# Substitutions in an antibody Fv against bacterial acylphosphatase

The target is a bacterial acylphosphatase: MNEDIYAVNLYVSGRVQGVGFRFYTVRVAKRFGITGWVRNLYDGRVEIYAEGRKPNVQGFIEEIKVGPPSAHVSNVVEHWKKIPKHHFGDFSITF

The starting Fv, with each chain numbered sequentially, is: VH: QVQLVQSGAEVKKPGSSVKVSCEASGVTYDNYGSSWVRQAPGQGLEWMGGIIAPSGYTNYAQKFQGRVTITADGLTSTVYMELSRLRSEDTAVYFCARTEPPLEPDDDPKLIWGQGTMVTVSA VL: DIQMTQSPSSLSASVGDRVTITCRASQSIDGDLNWYQQKPGKAPSLLIFSASNLHSGVPSRFSGSGSGTDFTLTISSLQPEDFATYYCQQYYSIPQTFGQGTKVEIK

Backbone model:
Amino acid sequence: MNEDIYAVNLYVSGRVQGVGFRFYTVRVAKRFGITGWVRNLYDGRVEIYAEGRKPNVQGFIEEIKVGPPSAHVSNVVEHWKKIPKHHFGDFSITF
Amino acid sequence: QVQLVQSGAEVKKPGSSVKVSCEASGVTYDNYGSSWVRQAPGQGLEWMGGIIAPSGYTNYAQKFQGRVTITADGLTSTVYMELSRLRSEDTAVYFCARTEPPLEPDDDPKLIWGQGTMVTVSA
Amino acid sequence: DIQMTQSPSSLSASVGDRVTITCRASQSIDGDLNWYQQKPGKAPSLLIFSASNLHSGVPSRFSGSGSGTDFTLTISSLQPEDFATYYCQQYYSIPQTFGQGTKVEIK
């Protein structure tokens, strides 16, 4: 069985806190079949851990770079790794 | 065992600028955030703004927009806060703080603070 | 901007007392709230992060609870070293804002 699963930690900078970004992220994750979580960081960034098949994770990231209407995404840092399987069953807001 | 060491106390005249430094020792990570919080004598804490080290992205409280500039020098692991057009109500202790993203949800954010820098604005 | 209102502004208590400090946000901040202790002449010290998680090295007599708009810091049995000023802070949105502080004094 050669269905590779990838994970990415995303660090999203910009006007991204208090603008509905985390709810947007949950909706997009469900659309792309992404599991993981999203949280606010104390430093003003949003961090996302996303797992899925690489094309789905890539499509998810493109939507994250857009953000919801009231956000302004200035930078997205991506830290990729291959994983043996999904570690999470859904996608949720965490802390 | 990271420590933040701020530059020394300053006495400034109204209308001038001050630049406070905040040097991190014992770190090699570039994925961090830094923020500045001030406290006027006998008053509470007031957030001024922050910077994201990898990108240089800054956020400022509206009150300070146009007067505050926060910068980072990755080579020296030092963050600077410059406040211009000083007036007497800017007299305060200025603190820097630093954090790195915790590894897992609910992990300790490792939020550390500098010792503070007293800035006195007087004629 | 999100206003953070602490109650009470000050209190007097004896060693061994249970102390409760509340913090109310002007809108929901989910759980994006920290509690700090500050002693005179010192930087703030983190006690509780994300509303309810104890910072490393902080004694277990400190606890935090709440979500949304209403948050509580509790000291179950006040010790001499706990006489200080306490602040809540939201980081849900920019600008981050602090409560006005609660001074805890010896009775």

All structures and binding effects here are model predictions, so experiments might show something different.

## Light-chain p.Asp30Glu

Light-chain p.Asp30Glu leaves predicted binding essentially unchanged. This CDR-L1 aspartate forms a salt bridge with target Arg22, and the longer glutamate keeps it while also reaching target Phe95. Either acid appears to serve here, and the starting design is retained.

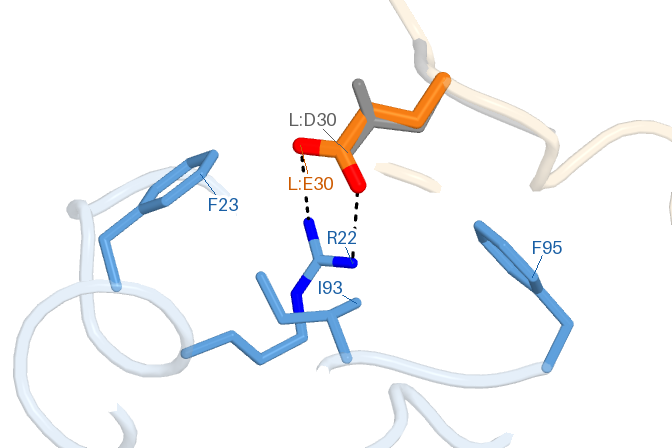
Light-chain p.Asp30Glu near target Arg22, Phe23 and Phe95, with the old side chain gray, the new one orange and target residues blue. Here and below, any dashes link polar atoms that lie close in one sampled model; the text follows the consensus of the predictions, so the two can differ.

## Heavy-chain p.Asp108Pro, light-chain p.Asp30Glu + p.Gln96His

Heavy-chain p.Asp108Pro with light-chain p.Asp30Glu + p.Gln96His is expected to enhance affinity, and all three are carried forward. In CDR-L3, His96 preserves the glutamine's hydrogen bond to the backbone of target Tyr42 and adds one to target Gln17, plausibly because imidazole can both donate and accept. Light-chain Glu30 lies against target Phe95, here without the salt bridge.

Heavy-chain Pro108 has no persistent target contact but may stiffen CDR-H3, where neighboring Pro109 now meets target Tyr42. Some hydrogen bonds disappear, including heavy-chain Asp106 to target Phe95 and light-chain Gln89 to target Tyr42. The gain cannot be assigned to any one substitution.

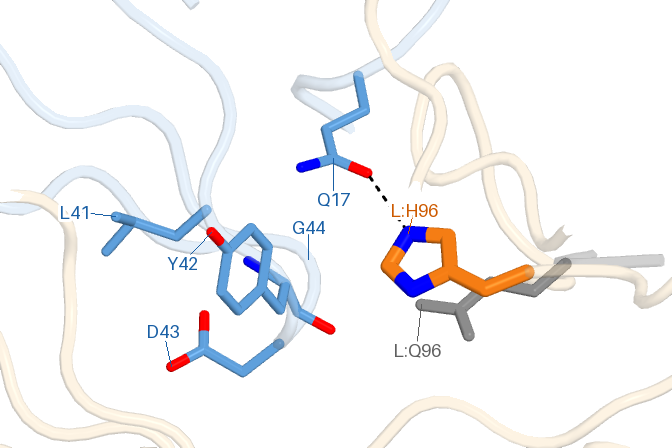
Light-chain p.Gln96His beside target Gln17 and Tyr42.

## Heavy-chain p.Leu111Phe, light-chain p.Ser50Leu + p.Ser93Thr

With heavy-chain p.Leu111Phe and light-chain p.Ser50Leu + p.Ser93Thr, predicted binding is sharply reduced, and the Fv docks differently. Heavy-chain residue 111 leaves target Tyr42 for Phe95. Light-chain Leu50 gives up the serine's packing and backbone hydrogen bond with target Phe95 and rests on Ile93, while light-chain residue 93 stays marginal. The extra bulk may not fit the original arrangement.

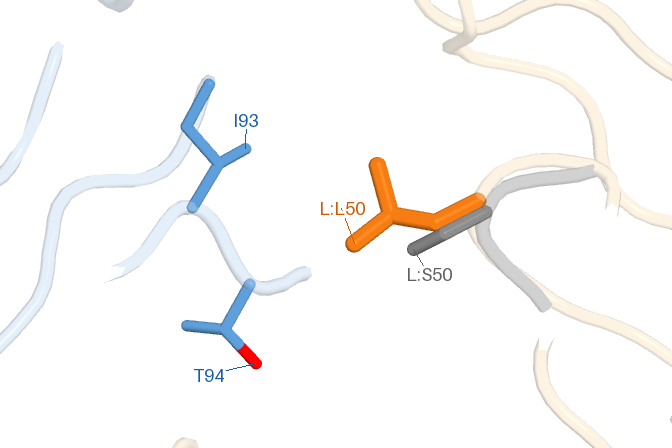
Light-chain p.Ser50Leu near target Ile93 and Thr94, with the old binder superposed on the new pose.

## Heavy-chain p.Gly33Met, light-chain p.Asp32Trp + p.Asn34Thr + p.Tyr92Arg

Heavy-chain p.Gly33Met with light-chain p.Asp32Trp + p.Asn34Thr + p.Tyr92Arg ranks far lower. The variant cannot be placed reliably, so only the old contacts are informative. Heavy-chain Gly33 makes a backbone hydrogen bond to target Asp43. In the light chain, Asp32 bonds to target Arg22 and Asn40, Tyr92 to target Gly18 and Asn40, and Asn34 only grazes target Tyr42. Removing an acid and adding an arginine near target Arg22 is probably unfavorable, though the effects cannot be separated.

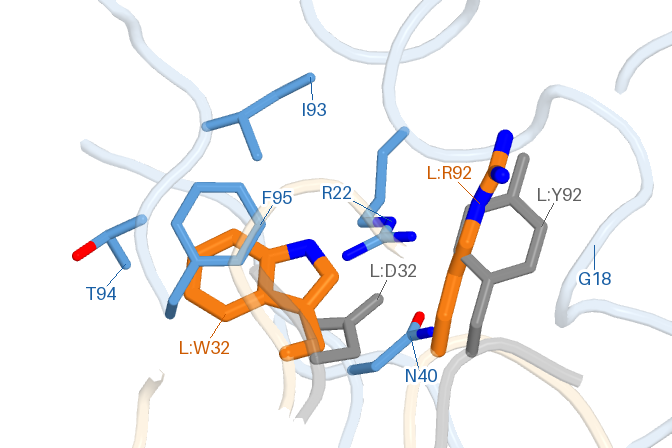
Light-chain p.Asp32Trp + p.Tyr92Arg near target Gly18, Arg22 and Asn40, with the variant superposed on the earlier design's pose.

## Light-chain p.Tyr92Leu

Light-chain p.Tyr92Leu is predicted to bind much more weakly. The tyrosine lies against target Gly18, and their backbones share a hydrogen bond. Leucine loses both interactions, keeping only its backbone bond to target Asn40, and neighboring Tyr91 loses its own bond to that residue. Glycine leaves the target's main chain exposed, and a flat ring probably covers it better than a branched side chain.

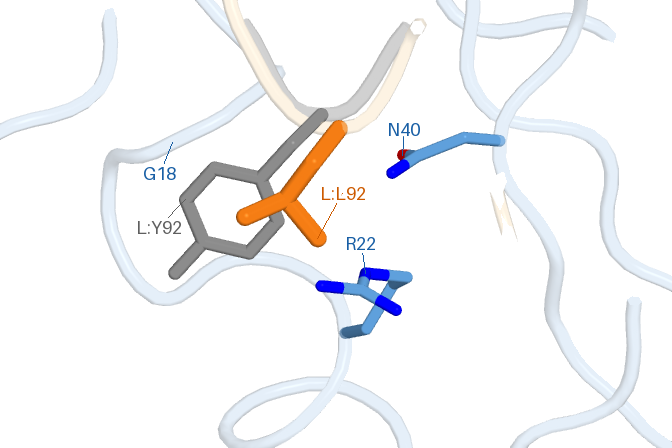
Light-chain p.Tyr92Leu beside target Gly18, Arg22 and Asn40.

## Heavy-chain p.Gly33Tyr + p.Pro105Gln, light-chain p.Tyr91Phe + p.His96Gln

Heavy-chain p.Gly33Tyr + p.Pro105Gln with light-chain p.Tyr91Phe + p.His96Gln is markedly inferior by the score, and the pose shifts. Heavy-chain Tyr33 contacts target Tyr42 but loses the bond to Asp43. Heavy-chain Gln105 abandons target Trp37 and Tyr49 for backbone hydrogen bonds with His87, Gly89 and Asp90.

Light-chain Phe91 moves from target Asn40 and Tyr42 to Phe95, and light-chain Gln96 lacks the histidine's hydrogen bonds. The new peripheral bonds apparently do not make up for a disturbed center.

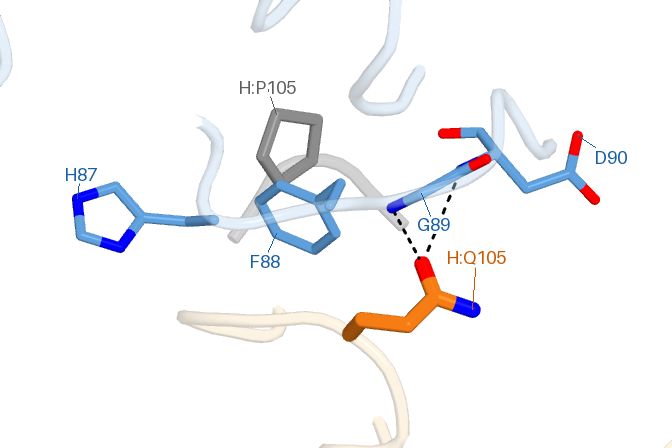
Heavy-chain p.Pro105Gln beside target His87 to Asp90, with the old binder superposed on the new pose.

## Light-chain p.His55Glu

Light-chain p.His55Glu improves predicted binding and joins the best design so far. Neither residue at this CDR-L2 position makes a lasting target contact, so the contacts offer no explanation. An effect on overall charge or loop support is conceivable.

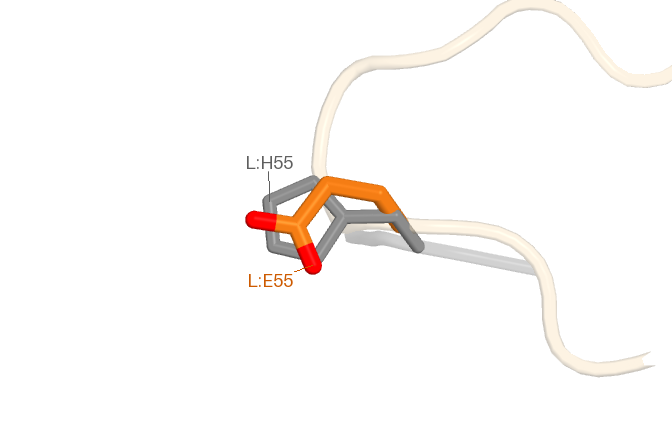
Light-chain p.His55Glu, with no target residue close enough to draw.

## Heavy-chain p.Tyr29Ser + p.Leu103Pro + p.Asp106Glu, light-chain p.Ser50Asn

Heavy-chain p.Tyr29Ser + p.Leu103Pro + p.Asp106Glu with light-chain p.Ser50Asn ranks higher, and the whole set is kept. Heavy-chain residues 29 and 103 have no stable target contact before or after, while the longer Glu106 settles against target Phe88, which aspartate only brushed.

Light-chain Asn50 stays on target Phe95, where heavy-chain Pro108 and light-chain Phe49 now join it as light-chain Glu30 and Asp32 withdraw. A proline and an aromatic ring are good partners for phenylalanine. This regrouping may underlie the gain, but no single substitution can be credited.

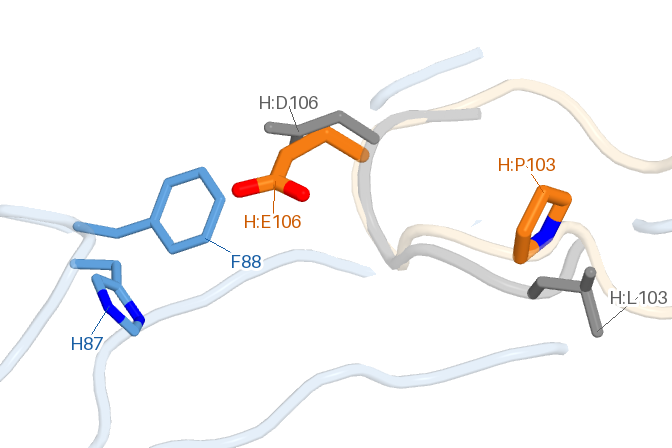
Heavy-chain p.Asp106Glu + p.Leu103Pro, with target His87 and Phe88.

## Heavy-chain p.Pro108Glu

Heavy-chain p.Pro108Glu is expected to reduce affinity greatly. Glutamate loses the proline's contact with target Phe95 and only skims target Arg39, forming no salt bridge. Light-chain Phe49 also comes away from that phenylalanine. The proline seems to supply a nonpolar surface and a backbone restraint that a flexible acid cannot.

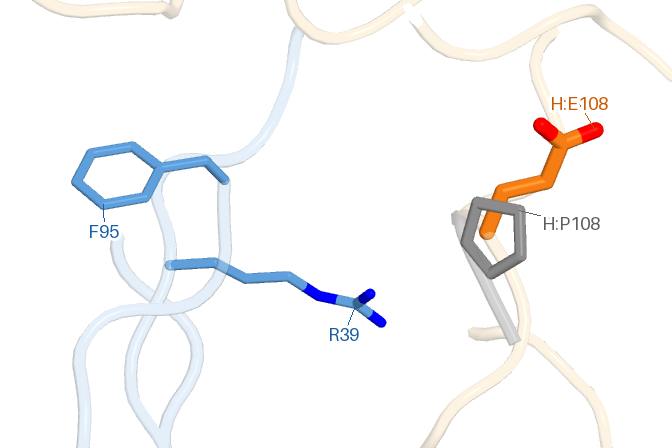
Heavy-chain p.Pro108Glu near target Arg39 and Phe95.

## Heavy-chain p.Asp107Gln

Predicted binding is about the same with heavy-chain p.Asp107Gln, which is not adopted. Both residues hydrogen-bond to target Arg39 through their own backbone, which probably explains why the charge is dispensable.

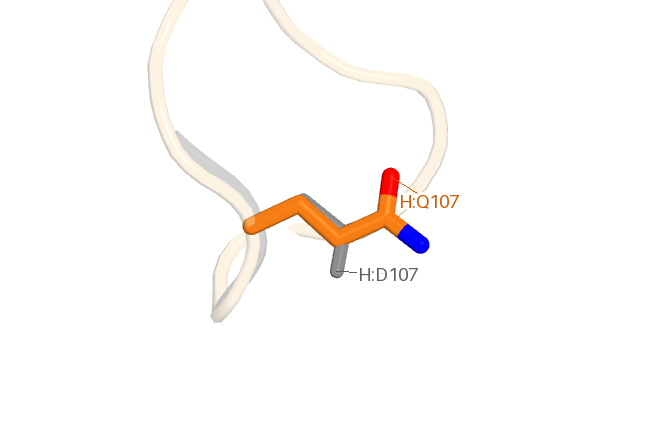
Heavy-chain p.Asp107Gln, with no target residue near enough to be shown.

## Heavy-chain p.Ser35Asp + p.Tyr57Trp + p.Asp107Ser

Heavy-chain p.Ser35Asp + p.Tyr57Trp + p.Asp107Ser ranks much lower. Ser107 keeps the backbone bond to target Arg39. In CDR-H2, Trp57 retains target Gly14 but loses Ser74, and Asp35 in CDR-H1 puts a negative charge near target Asp43, where repulsion is possible. Heavy-chain Pro108 also parts from target Phe95. Which change costs most is unresolved.

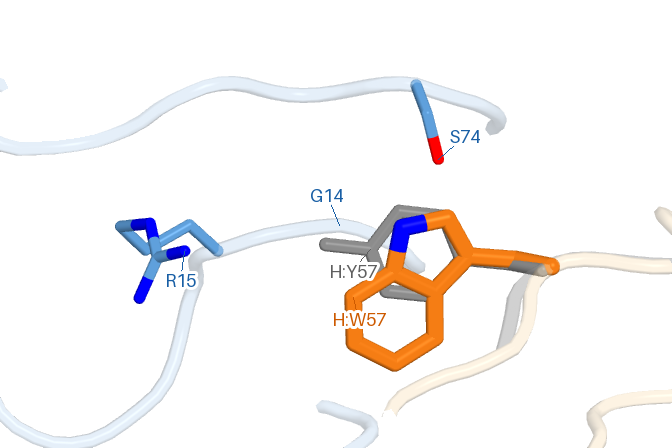
Heavy-chain p.Tyr57Trp beside target Gly14, Arg15 and Ser74.

## Heavy-chain p.Pro103Phe, light-chain p.Glu30Asp + p.Asn50Ser + p.Glu55Asp

Heavy-chain p.Pro103Phe with light-chain p.Glu30Asp + p.Asn50Ser + p.Glu55Asp is inferior by the score. In the best design so far, light-chain Glu30 forms a salt bridge with target Arg22 and contacts Phe23, whereas the shorter aspartate scarcely reaches the arginine. The two acids ranked alike earlier, however, so length may not be the cause.

Heavy-chain residue 103 and light-chain residue 55 remain out of contact. Light-chain Ser50 still meets target Phe95, but heavy-chain Pro108 and light-chain Phe49 do not, perhaps because CDR-H3 loosens without Pro103.

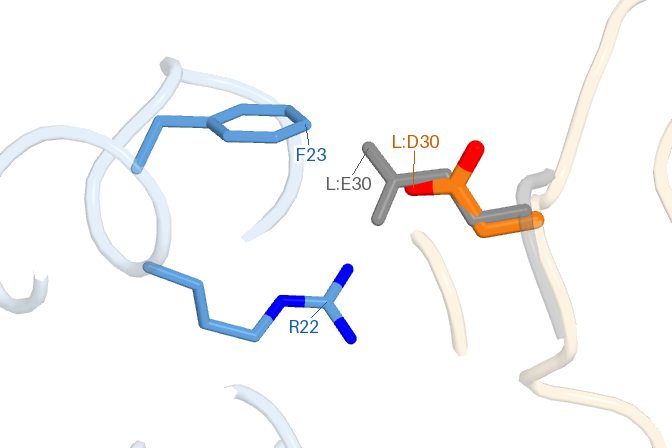
Light-chain p.Glu30Asp near target Arg22 and Phe23.

## Heavy-chain p.Pro105Lys + p.Leu111Asn, light-chain p.Phe49Lys + p.Asn53Asp

Heavy-chain p.Pro105Lys + p.Leu111Asn with light-chain p.Phe49Lys + p.Asn53Asp is predicted to bind far more weakly. Heavy-chain Lys105 loses target Tyr49, while Asn111 stays against target Tyr42 but offers it a polar amide. Light-chain Lys49, in the framework, and Asp53 both lose touch with target Phe95, as does heavy-chain Pro108. Together these changes strip nonpolar surface from the target's aromatic rings, a likely reason for the drop.

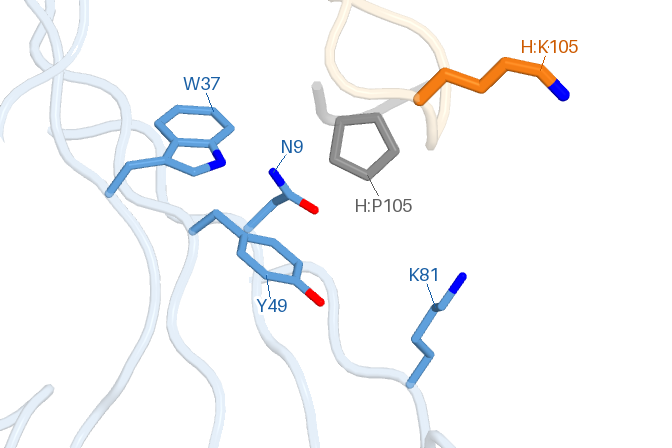
Heavy-chain p.Pro105Lys near target Trp37, Tyr49 and Lys81.

## Heavy-chain p.Tyr32Phe + p.Leu111Tyr, light-chain p.Phe49Leu + p.Asn50Thr

Under heavy-chain p.Tyr32Phe + p.Leu111Tyr and light-chain p.Phe49Leu + p.Asn50Thr, predicted binding is strongly reduced. Heavy-chain residue 32 stays marginal, heavy-chain Tyr111 keeps target Tyr42, and light-chain Thr50 keeps target Phe95. Light-chain Leu49, though, switches from target Phe95 to Tyr42, and heavy-chain Pro108 leaves the phenylalanine too. These are milder chemical changes, which suggests that shape matters as well as hydrophobicity.

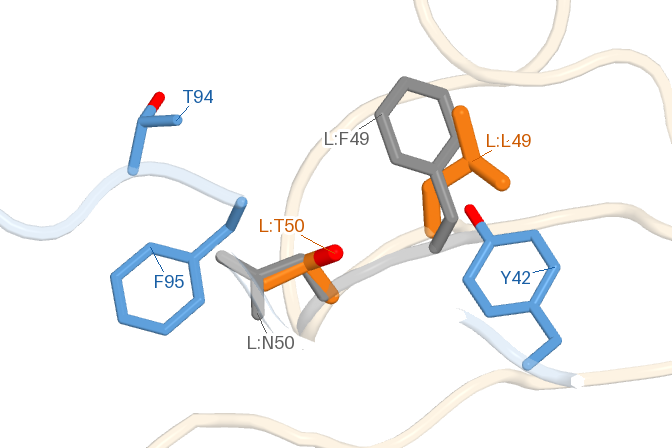
Light-chain p.Phe49Leu + p.Asn50Thr beside target Tyr42 and Phe95.

## Light-chain p.Tyr91Ile

Light-chain p.Tyr91Ile is expected to reduce affinity. Isoleucine keeps the backbone bond to target Asn40 and the contact with Tyr42, but no longer lies against the asparagine. Light-chain Asp32 loses its bond to target Asn40, and heavy-chain Pro108 its contact with target Phe95. The broad tyrosine side chain may help position its neighbors.

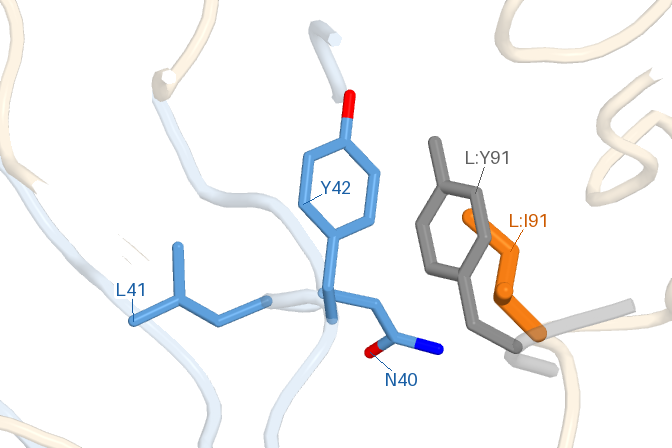
Light-chain p.Tyr91Ile beside target Asn40, Leu41 and Tyr42.

## Light-chain p.Tyr92Phe

Light-chain p.Tyr92Phe ranks level with the best design so far, so tyrosine stays. Phenylalanine preserves the packing against target Gly18 and the backbone bonds to Gly18 and Asn40. Set beside the leucine variant, this suggests that the ring matters and the hydroxyl does not.

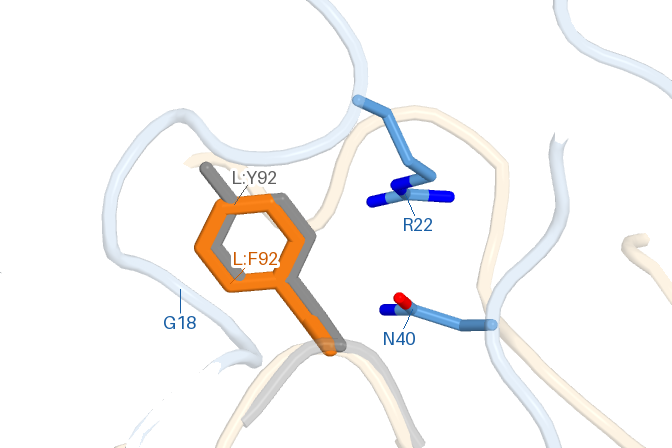
Light-chain p.Tyr92Phe beside target Gly18, Arg22 and Asn40.

## Heavy-chain p.Pro105Tyr

Heavy-chain p.Pro105Tyr is far inferior by the score. Tyrosine keeps target Tyr49, adds Trp37, His87 and Phe88, and hydrogen-bonds to the histidine. Yet heavy-chain Pro108 and light-chain Phe49 both release target Phe95. The proline probably holds CDR-H3 in a shape worth more than these local gains.

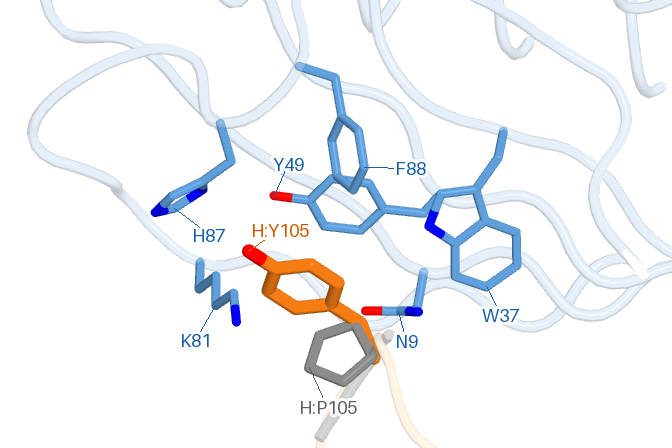
Heavy-chain p.Pro105Tyr among target Trp37, Tyr49, His87 and Phe88.

## The final design and what the target favors

The best design overall carries heavy-chain p.Tyr29Ser + p.Leu103Pro + p.Asp106Glu + p.Asp108Pro and light-chain p.Asp30Glu + p.Ser50Asn + p.His55Glu + p.Gln96His. It ranks far higher than the start, and its interface is predicted with confidence.

Its sequence is: VH: QVQLVQSGAEVKKPGSSVKVSCEASGVTSDNYGSSWVRQAPGQGLEWMGGIIAPSGYTNYAQKFQGRVTITADGLTSTVYMELSRLRSEDTAVYFCARTEPPPEPEDPPKLIWGQGTMVTVSA VL: DIQMTQSPSSLSASVGDRVTITCRASQSIEGDLNWYQQKPGKAPSLLIFNASNLESGVPSRFSGSGSGTDFTLTISSLQPEDFATYYCQQYYSIPHTFGQGTKVEIK

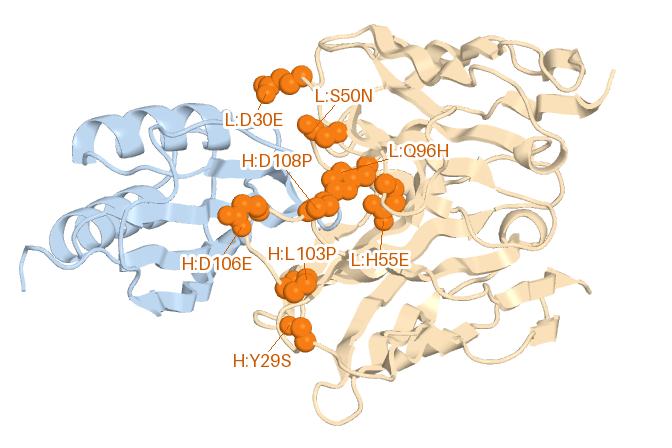
The final complex, with the target pale blue, the binder pale orange and side chains that differ from the start as orange spheres.

The predictions favor a binder that grips the target loop from Arg39 to Arg45. Target Tyr42 is met by heavy-chain Pro109 and Leu111 and light-chain Tyr91 and His96, the last also bonding to target Gln17. Heavy-chain Gly33 and Asn31 hydrogen-bond to target Asp43 and Arg45. Nearby, the predictions favor acids at light-chain 30 and 32 facing target Arg22, and an aromatic ring at light-chain 92 over target Gly18.

They also favor enclosing target Phe95 with heavy-chain Pro108 and light-chain Phe49 and Asn50, supported by a proline-rich CDR-H3 that retains Pro105. Every variant that loses the Pro108 contact ranks lower. Heavy-chain 107 tolerates a neutral side chain, and glutamate is preferred to histidine at light-chain 55 for reasons the contacts do not reveal.

The changes to avoid are replacing heavy-chain Pro105 or Pro108 and putting branched aliphatic residues at light-chain 91 or 92. Enlarging heavy-chain Gly33 or replacing Leu111 also looks unfavorable, although these appear only in combinations. Extra peripheral contacts are not expected to pay if they disturb the packing around target Tyr42 and Phe95.